# Tuning a nanobody against a Shewanella HEPN domain protein

The starting design was a 113-residue nanobody (VHH), modelled against a mostly helical surface of a HEPN domain-containing protein from Shewanella. All three CDR loops and part of the framework met the target.

Target sequence, possibly a single domain of the protein: MDTKTRRMRQTASMYLGVSQRLFDTKNGDDGWVGALNAALAIEVFIKSHLAYTDKTVPKKHGLLALFLRLNGREQNHLIKEYKAESEGTQLSGNLKEDLIKFNNLFVDARYIYDKGSIKSTGNDVLLCANILSTIIYSMQGS

Starting nanobody: EVQLVESGGGVVQPGGSLRLSCVASRISFPLDFMAWYRQTPGNQRDWLATINFFGFTLYADSVKGRFTVSRDNAKNTVYLQMNSLRPEDTALYYCRDVINDYWGQGTLVTVSS

Residues are numbered sequentially along each chain, not by an antibody scheme. In CDR1, D32 hydrogen-bonded to target S13, while F29 and F33 supplied aromatic packing. CDR2 lay along the helix carrying target N130 and T134, with binder N52 hydrogen-bonded to N130. CDR3 faced target R6, R9 and Q10, a positively charged stretch near the N-terminus. Framework residues Y37 and W47 reached the target's C-terminal end.

All structures and outcomes here are computed predictions, untested at the bench. Each design was made from the best one so far, called the parent, and compared with it.

## 1. F33→D

The CDR1 mutation F33→D scored below the parent and was dropped. The phenylalanine had rested against target L16, S133 and Y137, whereas aspartate only grazed Y137. Neighboring binder D32 also lost its hydrogen bond to target S13. A plausible cost was placing a carboxylate, which is expensive to strip of water, beside a fairly hydrophobic patch with no positive partner.

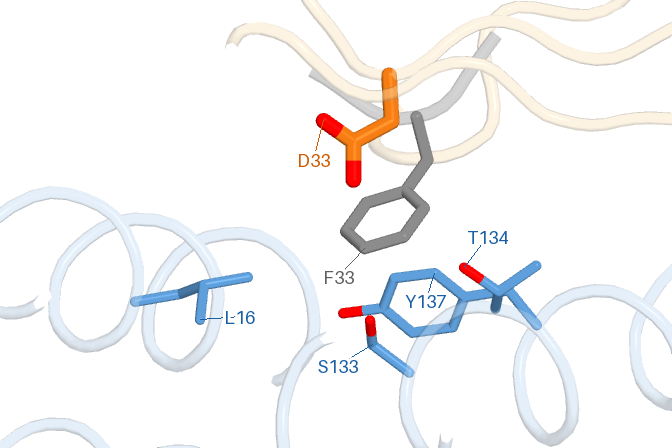
F33→D beside target L16, S133, T134 and Y137, with the old side chain gray, the new one orange and target residues blue. Here and below, any dashes link polar atoms that lie close in one sampled model; a bond that most other predictions lack is treated as absent in the text.

## 2. D101→R

D101→R, in CDR3, gave a far poorer predicted binder and was not kept. Both side chains touched target M1, but the surrounding loop lost contacts: I99 left target Q10, and the backbone of N100 no longer bonded to target R6. Adding a positive charge near the target's R6 and R9 may have pushed the loop out of place.

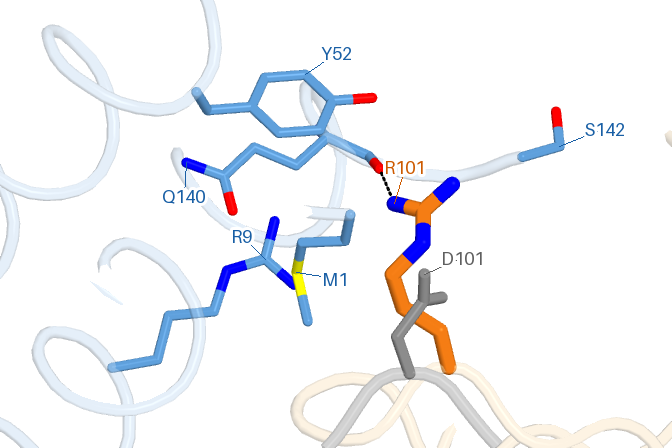
D101→R with target M1, R9, Y52, Q140 and S142.

## 3. F54→N + D101→S

F54→N + D101→S outperformed the starting design in silico and became the parent. In CDR2, F54 had leaned on target G17 and Q20. Asparagine, whose amide can both donate and accept hydrogen bonds, instead bonded to target Q20 and N130, bridging two helices. In CDR3, serine kept the contact with target M1.

Elsewhere, binder T50 gained a hydrogen bond to target S138 and binder F56 reached target L127, although the backbone bond from N100 to target R6 disappeared. The polar bridge is an attractive explanation, but neither mutation was tried alone, so the credit belongs to the pair.

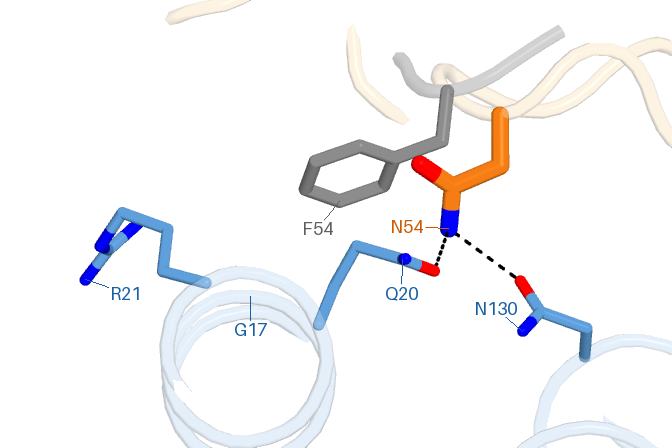
F54→N with target G17, Q20, R21 and N130.

## 4. R96→G

R96→G scored about level with the parent, so arginine stayed. This CDR3 residue had hydrogen-bonded to the backbone of target Q140 while sitting close to the like-charged target R9. Glycine made no lasting contact with the target. Relief from repulsion may have roughly offset the lost bond.

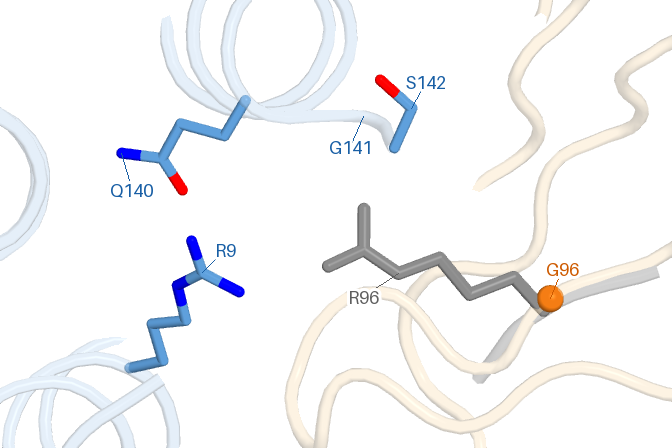
R96→G near target R9, Q140, G141 and S142.

## 5. I99→Y + S101→E

The CDR3 pair I99→Y + S101→E was computed to be unfavorable, and neither mutation was retained. Isoleucine had fitted against target R9, Q10 and Y137. Tyrosine traded Y137 for target R6 and hydrogen-bonded to Q10, while glutamate added a salt bridge to target R9.

CDR2 gained some packing and lost some, and CDR1 gave up the D32 bond to target S13 and the F33 contact with target L16. The larger side chains may have shifted how the nanobody sat, though their separate effects could not be told apart.

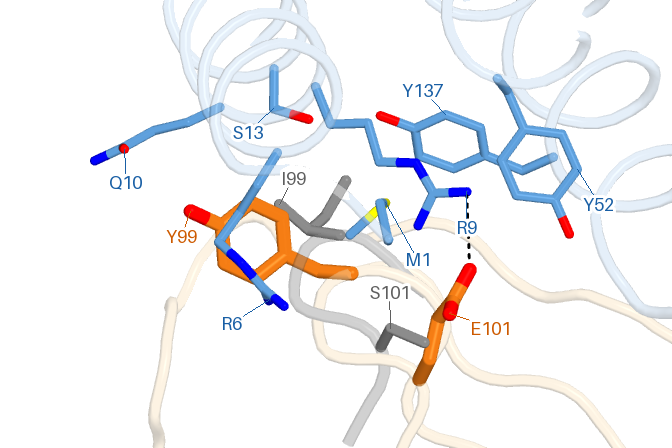
I99→Y + S101→E among target residues including M1, R6, R9, Q10 and Y137.

## 6. N100→E

N100→E underperformed the parent in silico and was set aside. Glutamate preserved the asparagine's hydrogen bond to target Q10 and added a salt bridge to target R6, so the contacts did not explain the decline. In general, an exposed salt bridge need not repay the cost of partly desolvating its charges.

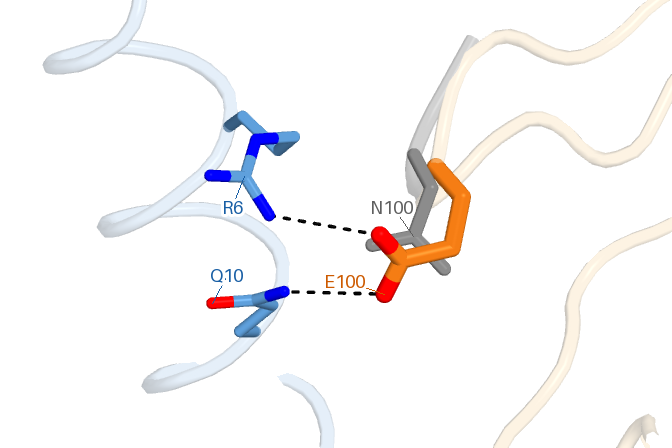
N100→E facing target R6 and Q10.

## 7. N100→H

N100→H was inferior by the score, leaving asparagine in place. Histidine also held the hydrogen bond to target Q10, and the only contact lost was between framework Y37 and target G141. With both replacements keeping that bond yet scoring lower, the compact size of asparagine may have mattered to the loop.

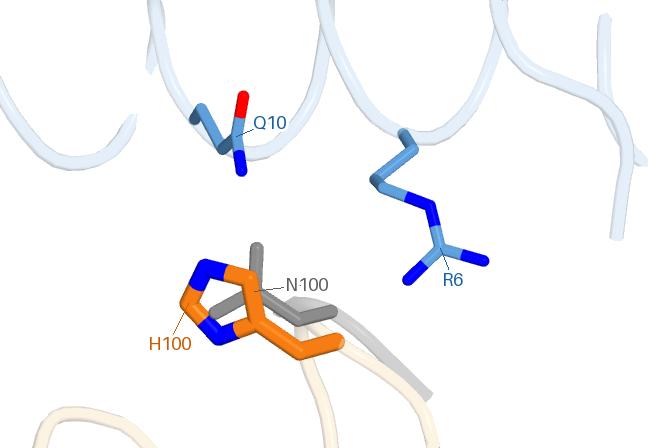
N100→H facing target R6 and Q10.

## 8. F33→A

F33→A produced a better predicted binder and was carried forward. In the parent, the ring had touched target L16, S133, T134 and Y137. Alanine retained only Y137 and no new contacts appeared elsewhere, so contacts alone did not account for the gain. Perhaps the ring had been crowding the helix. Read alongside design 1, this suggested that aspartate's problem had been its charge or polarity more than its small size.

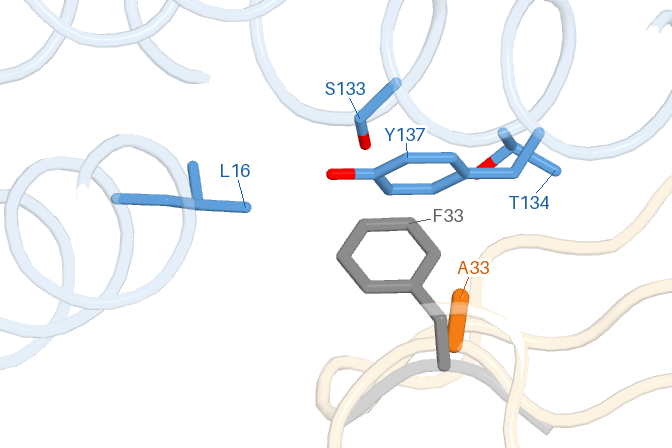
F33→A beside target L16, S133, T134 and Y137.

## 9. L58→H

The CDR2 mutation L58→H scored above the parent and was adopted. Leucine had contacted target E85 and I135. Histidine kept both, extended to target E81 and T134, and hydrogen-bonded to E85. An imidazole ring offers a flat packing surface together with a hydrogen-bond donor, which probably suited this partly acidic, partly hydrophobic site.

Binder N52 also settled against target T134. The gain came despite the loss of the bond from binder T50 to target S138, and despite framework D61 now lying near the like-charged target E81.

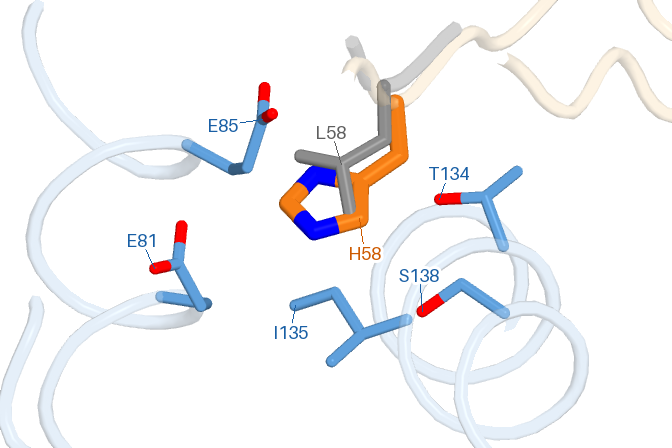
L58→H with target E81, E85, T134, I135 and S138.

## 10. I99→G

With I99→G, the design fell below the parent's score and was discarded. The branched side chain had filled space against target R9, Q10 and Y137, whereas glycine merely brushed R6, R9 and Q10. A new hydrogen bond from binder S101 to target R9 did not compensate. Lost packing and a more flexible CDR3 were both plausible costs.

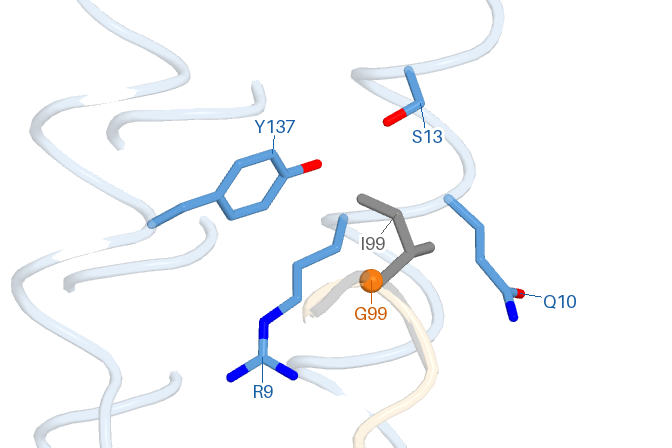
I99→G with target R9, Q10, S13 and Y137.

## 11. H58→G

H58→G was computed to be unfavorable, so histidine remained. Removing the side chain erased the hydrogen bond to target E85 and the packing against E81, E85 and I135, leaving only a faint touch on target T134. This supported the idea that the histidine's own interactions, beyond simply removing leucine, had produced the gain in design 9.

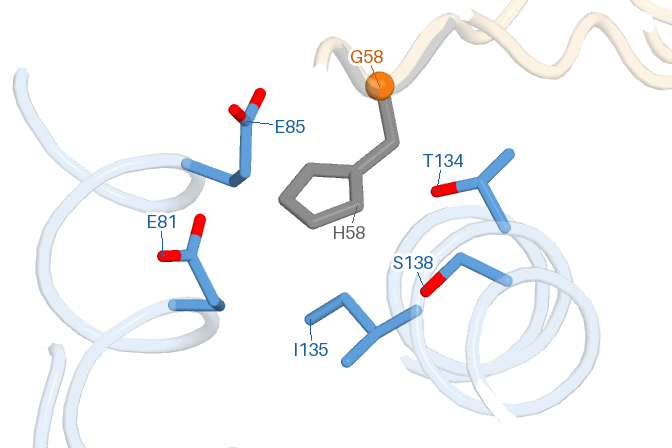
H58→G with target E81, E85, T134, I135 and S138.

## 12. V98→L

V98→L, in CDR3, made a poorer predicted binder and was not carried forward. Both residues lay against target Y137, but the backbone hydrogen bond at this position switched from target R9 to Q140. Binder R96 moved its own bond from target Q140 to G141, and framework Y37 lost contact with G141. One extra carbon apparently rearranged the neighborhood, and new contacts such as binder W103 with target S142 did not make up for it.

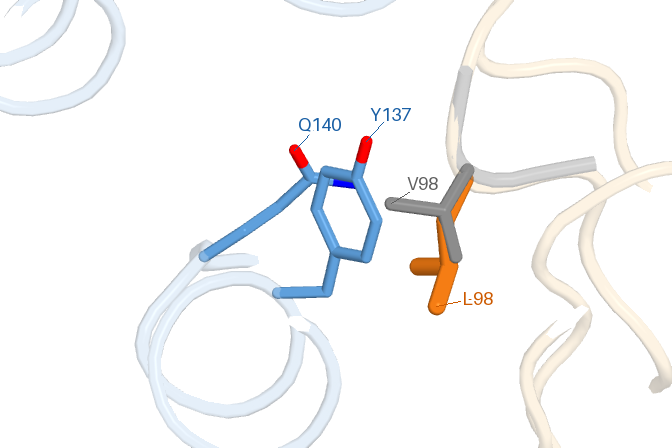
V98→L next to target Y137 and Q140.

## 13. N52→E

N52→E scored far below the parent and was rejected. This CDR2 asparagine had hydrogen-bonded to target N130 and nestled against T134. The mutant could not be placed reliably on the target, so its contacts were unknown. A longer, charged side chain may simply not have fitted so close to the helix.

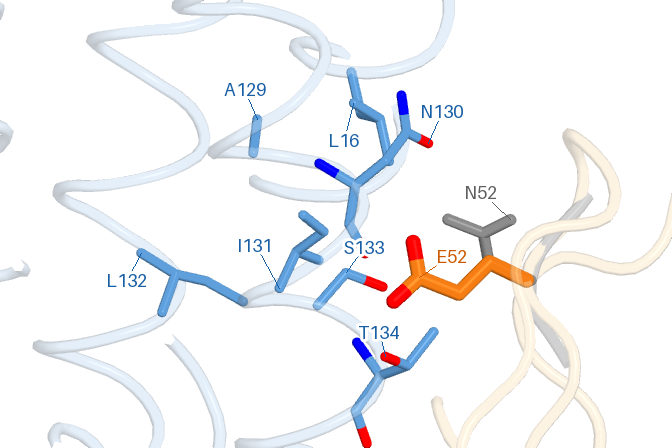
N52→E, overlaid on the parent's pose, with target residues including L16, N130, S133 and T134.

## 14. F56→Y

F56→Y was essentially neutral by the score, and the parent kept phenylalanine. The original CDR2 ring had covered target L127, N130 and I131. Tyrosine held on to L127 and N130 but not I131, and its hydroxyl gained no hydrogen bond to the target. The site appeared to accept either aromatic ring.

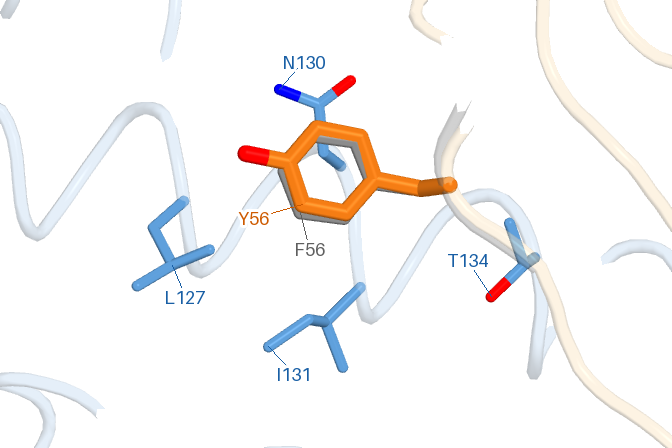
F56→Y against target L127, N130, I131 and T134.

## 15. I99→D

I99→D underperformed in silico, and isoleucine stayed. Aspartate hydrogen-bonded to target S13 and Y137, and through its backbone to R9. It still lay against Y137 but gave up the packing with target R9 and Q10. Binder D32 meanwhile lost its own bond to S13, so one new bond merely replaced an old one. Together with the tyrosine and glycine designs, this pointed to a preference for medium-sized hydrophobic bulk here.

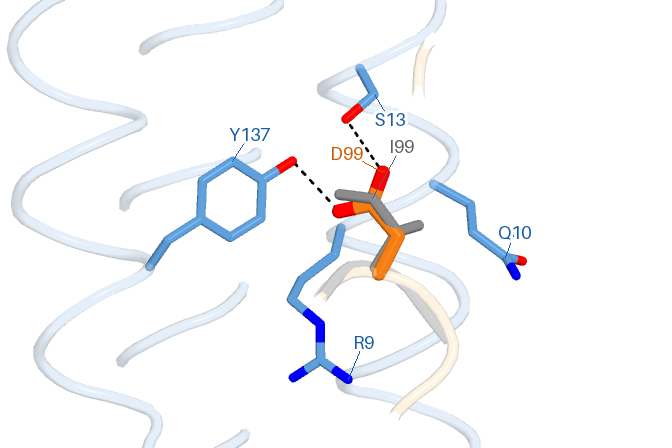
I99→D with target R9, Q10, S13 and Y137.

## 16. F56→L

F56→L was computed to be strongly unfavorable and was dropped. Leucine maintained contact with target N130 and I131 but no longer reached L127. Since tyrosine had kept L127 and lost I131 at no clear cost, the reach or flat face of an aromatic ring probably mattered more than hydrophobicity alone. Even so, the contact change was modest for so large a decline.

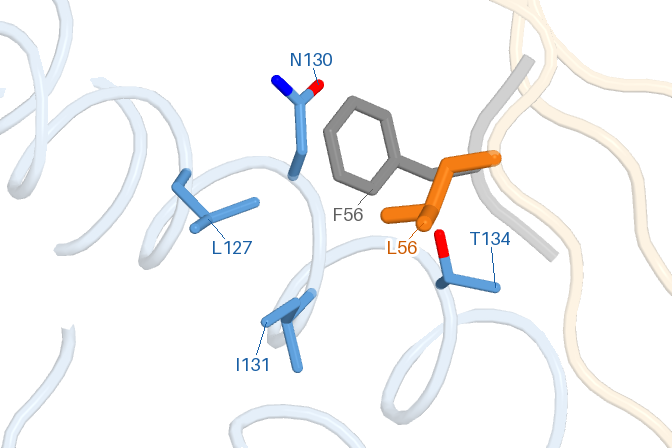
F56→L against target L127, N130, I131 and T134.

## The final design and what this target favors

The best overall was design 9, which carried F33→A + F54→N + L58→H + D101→S. It scored far above the starting nanobody, and its interface was predicted with confidence.

Final sequence: EVQLVESGGGVVQPGGSLRLSCVASRISFPLDAMAWYRQTPGNQRDWLATINFNGFTHYADSVKGRFTVSRDNAKNTVYLQMNSLRPEDTALYYCRDVINSYWGQGTLVTVSS

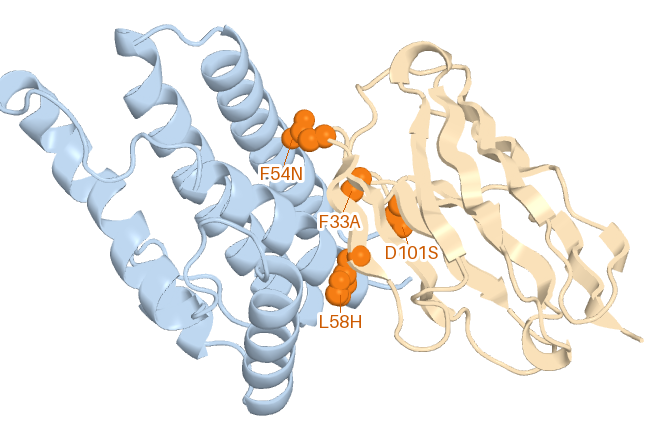
The final complex, with the target pale blue, the binder pale orange and side chains that differ from the start shown as orange spheres.

The predictions favor a binder whose CDR2 fits closely along the target helix from L127 to I135. That means a compact amide at binder position 52 for target N130, an aromatic ring at 56 that reaches target L127, and a histidine at 58 that both packs and bonds to target E85. Asparagine at 54, linking target Q20 and N130, is favored together with serine at 101, though their individual contributions are unresolved.

Around target Y137, R9 and Q10, the models prefer modest nonpolar side chains: alanine at binder position 33, valine at 98 and isoleucine at 99. Asparagine at 100 is the preferred partner for target Q10, while position 96 appears tolerant of losing its side chain.

The predictions argue most strongly against glutamate at 52, leucine at 56 and arginine at 101. They also disfavor acidic residues at 33, 99 and 100, glycine at 58 or 99, and extra bulk at 98 or 100. Added hydrogen bonds and salt bridges did not reliably improve predicted binding on this surface, so each needs weighing against the fit of the side chain and the contacts it displaces.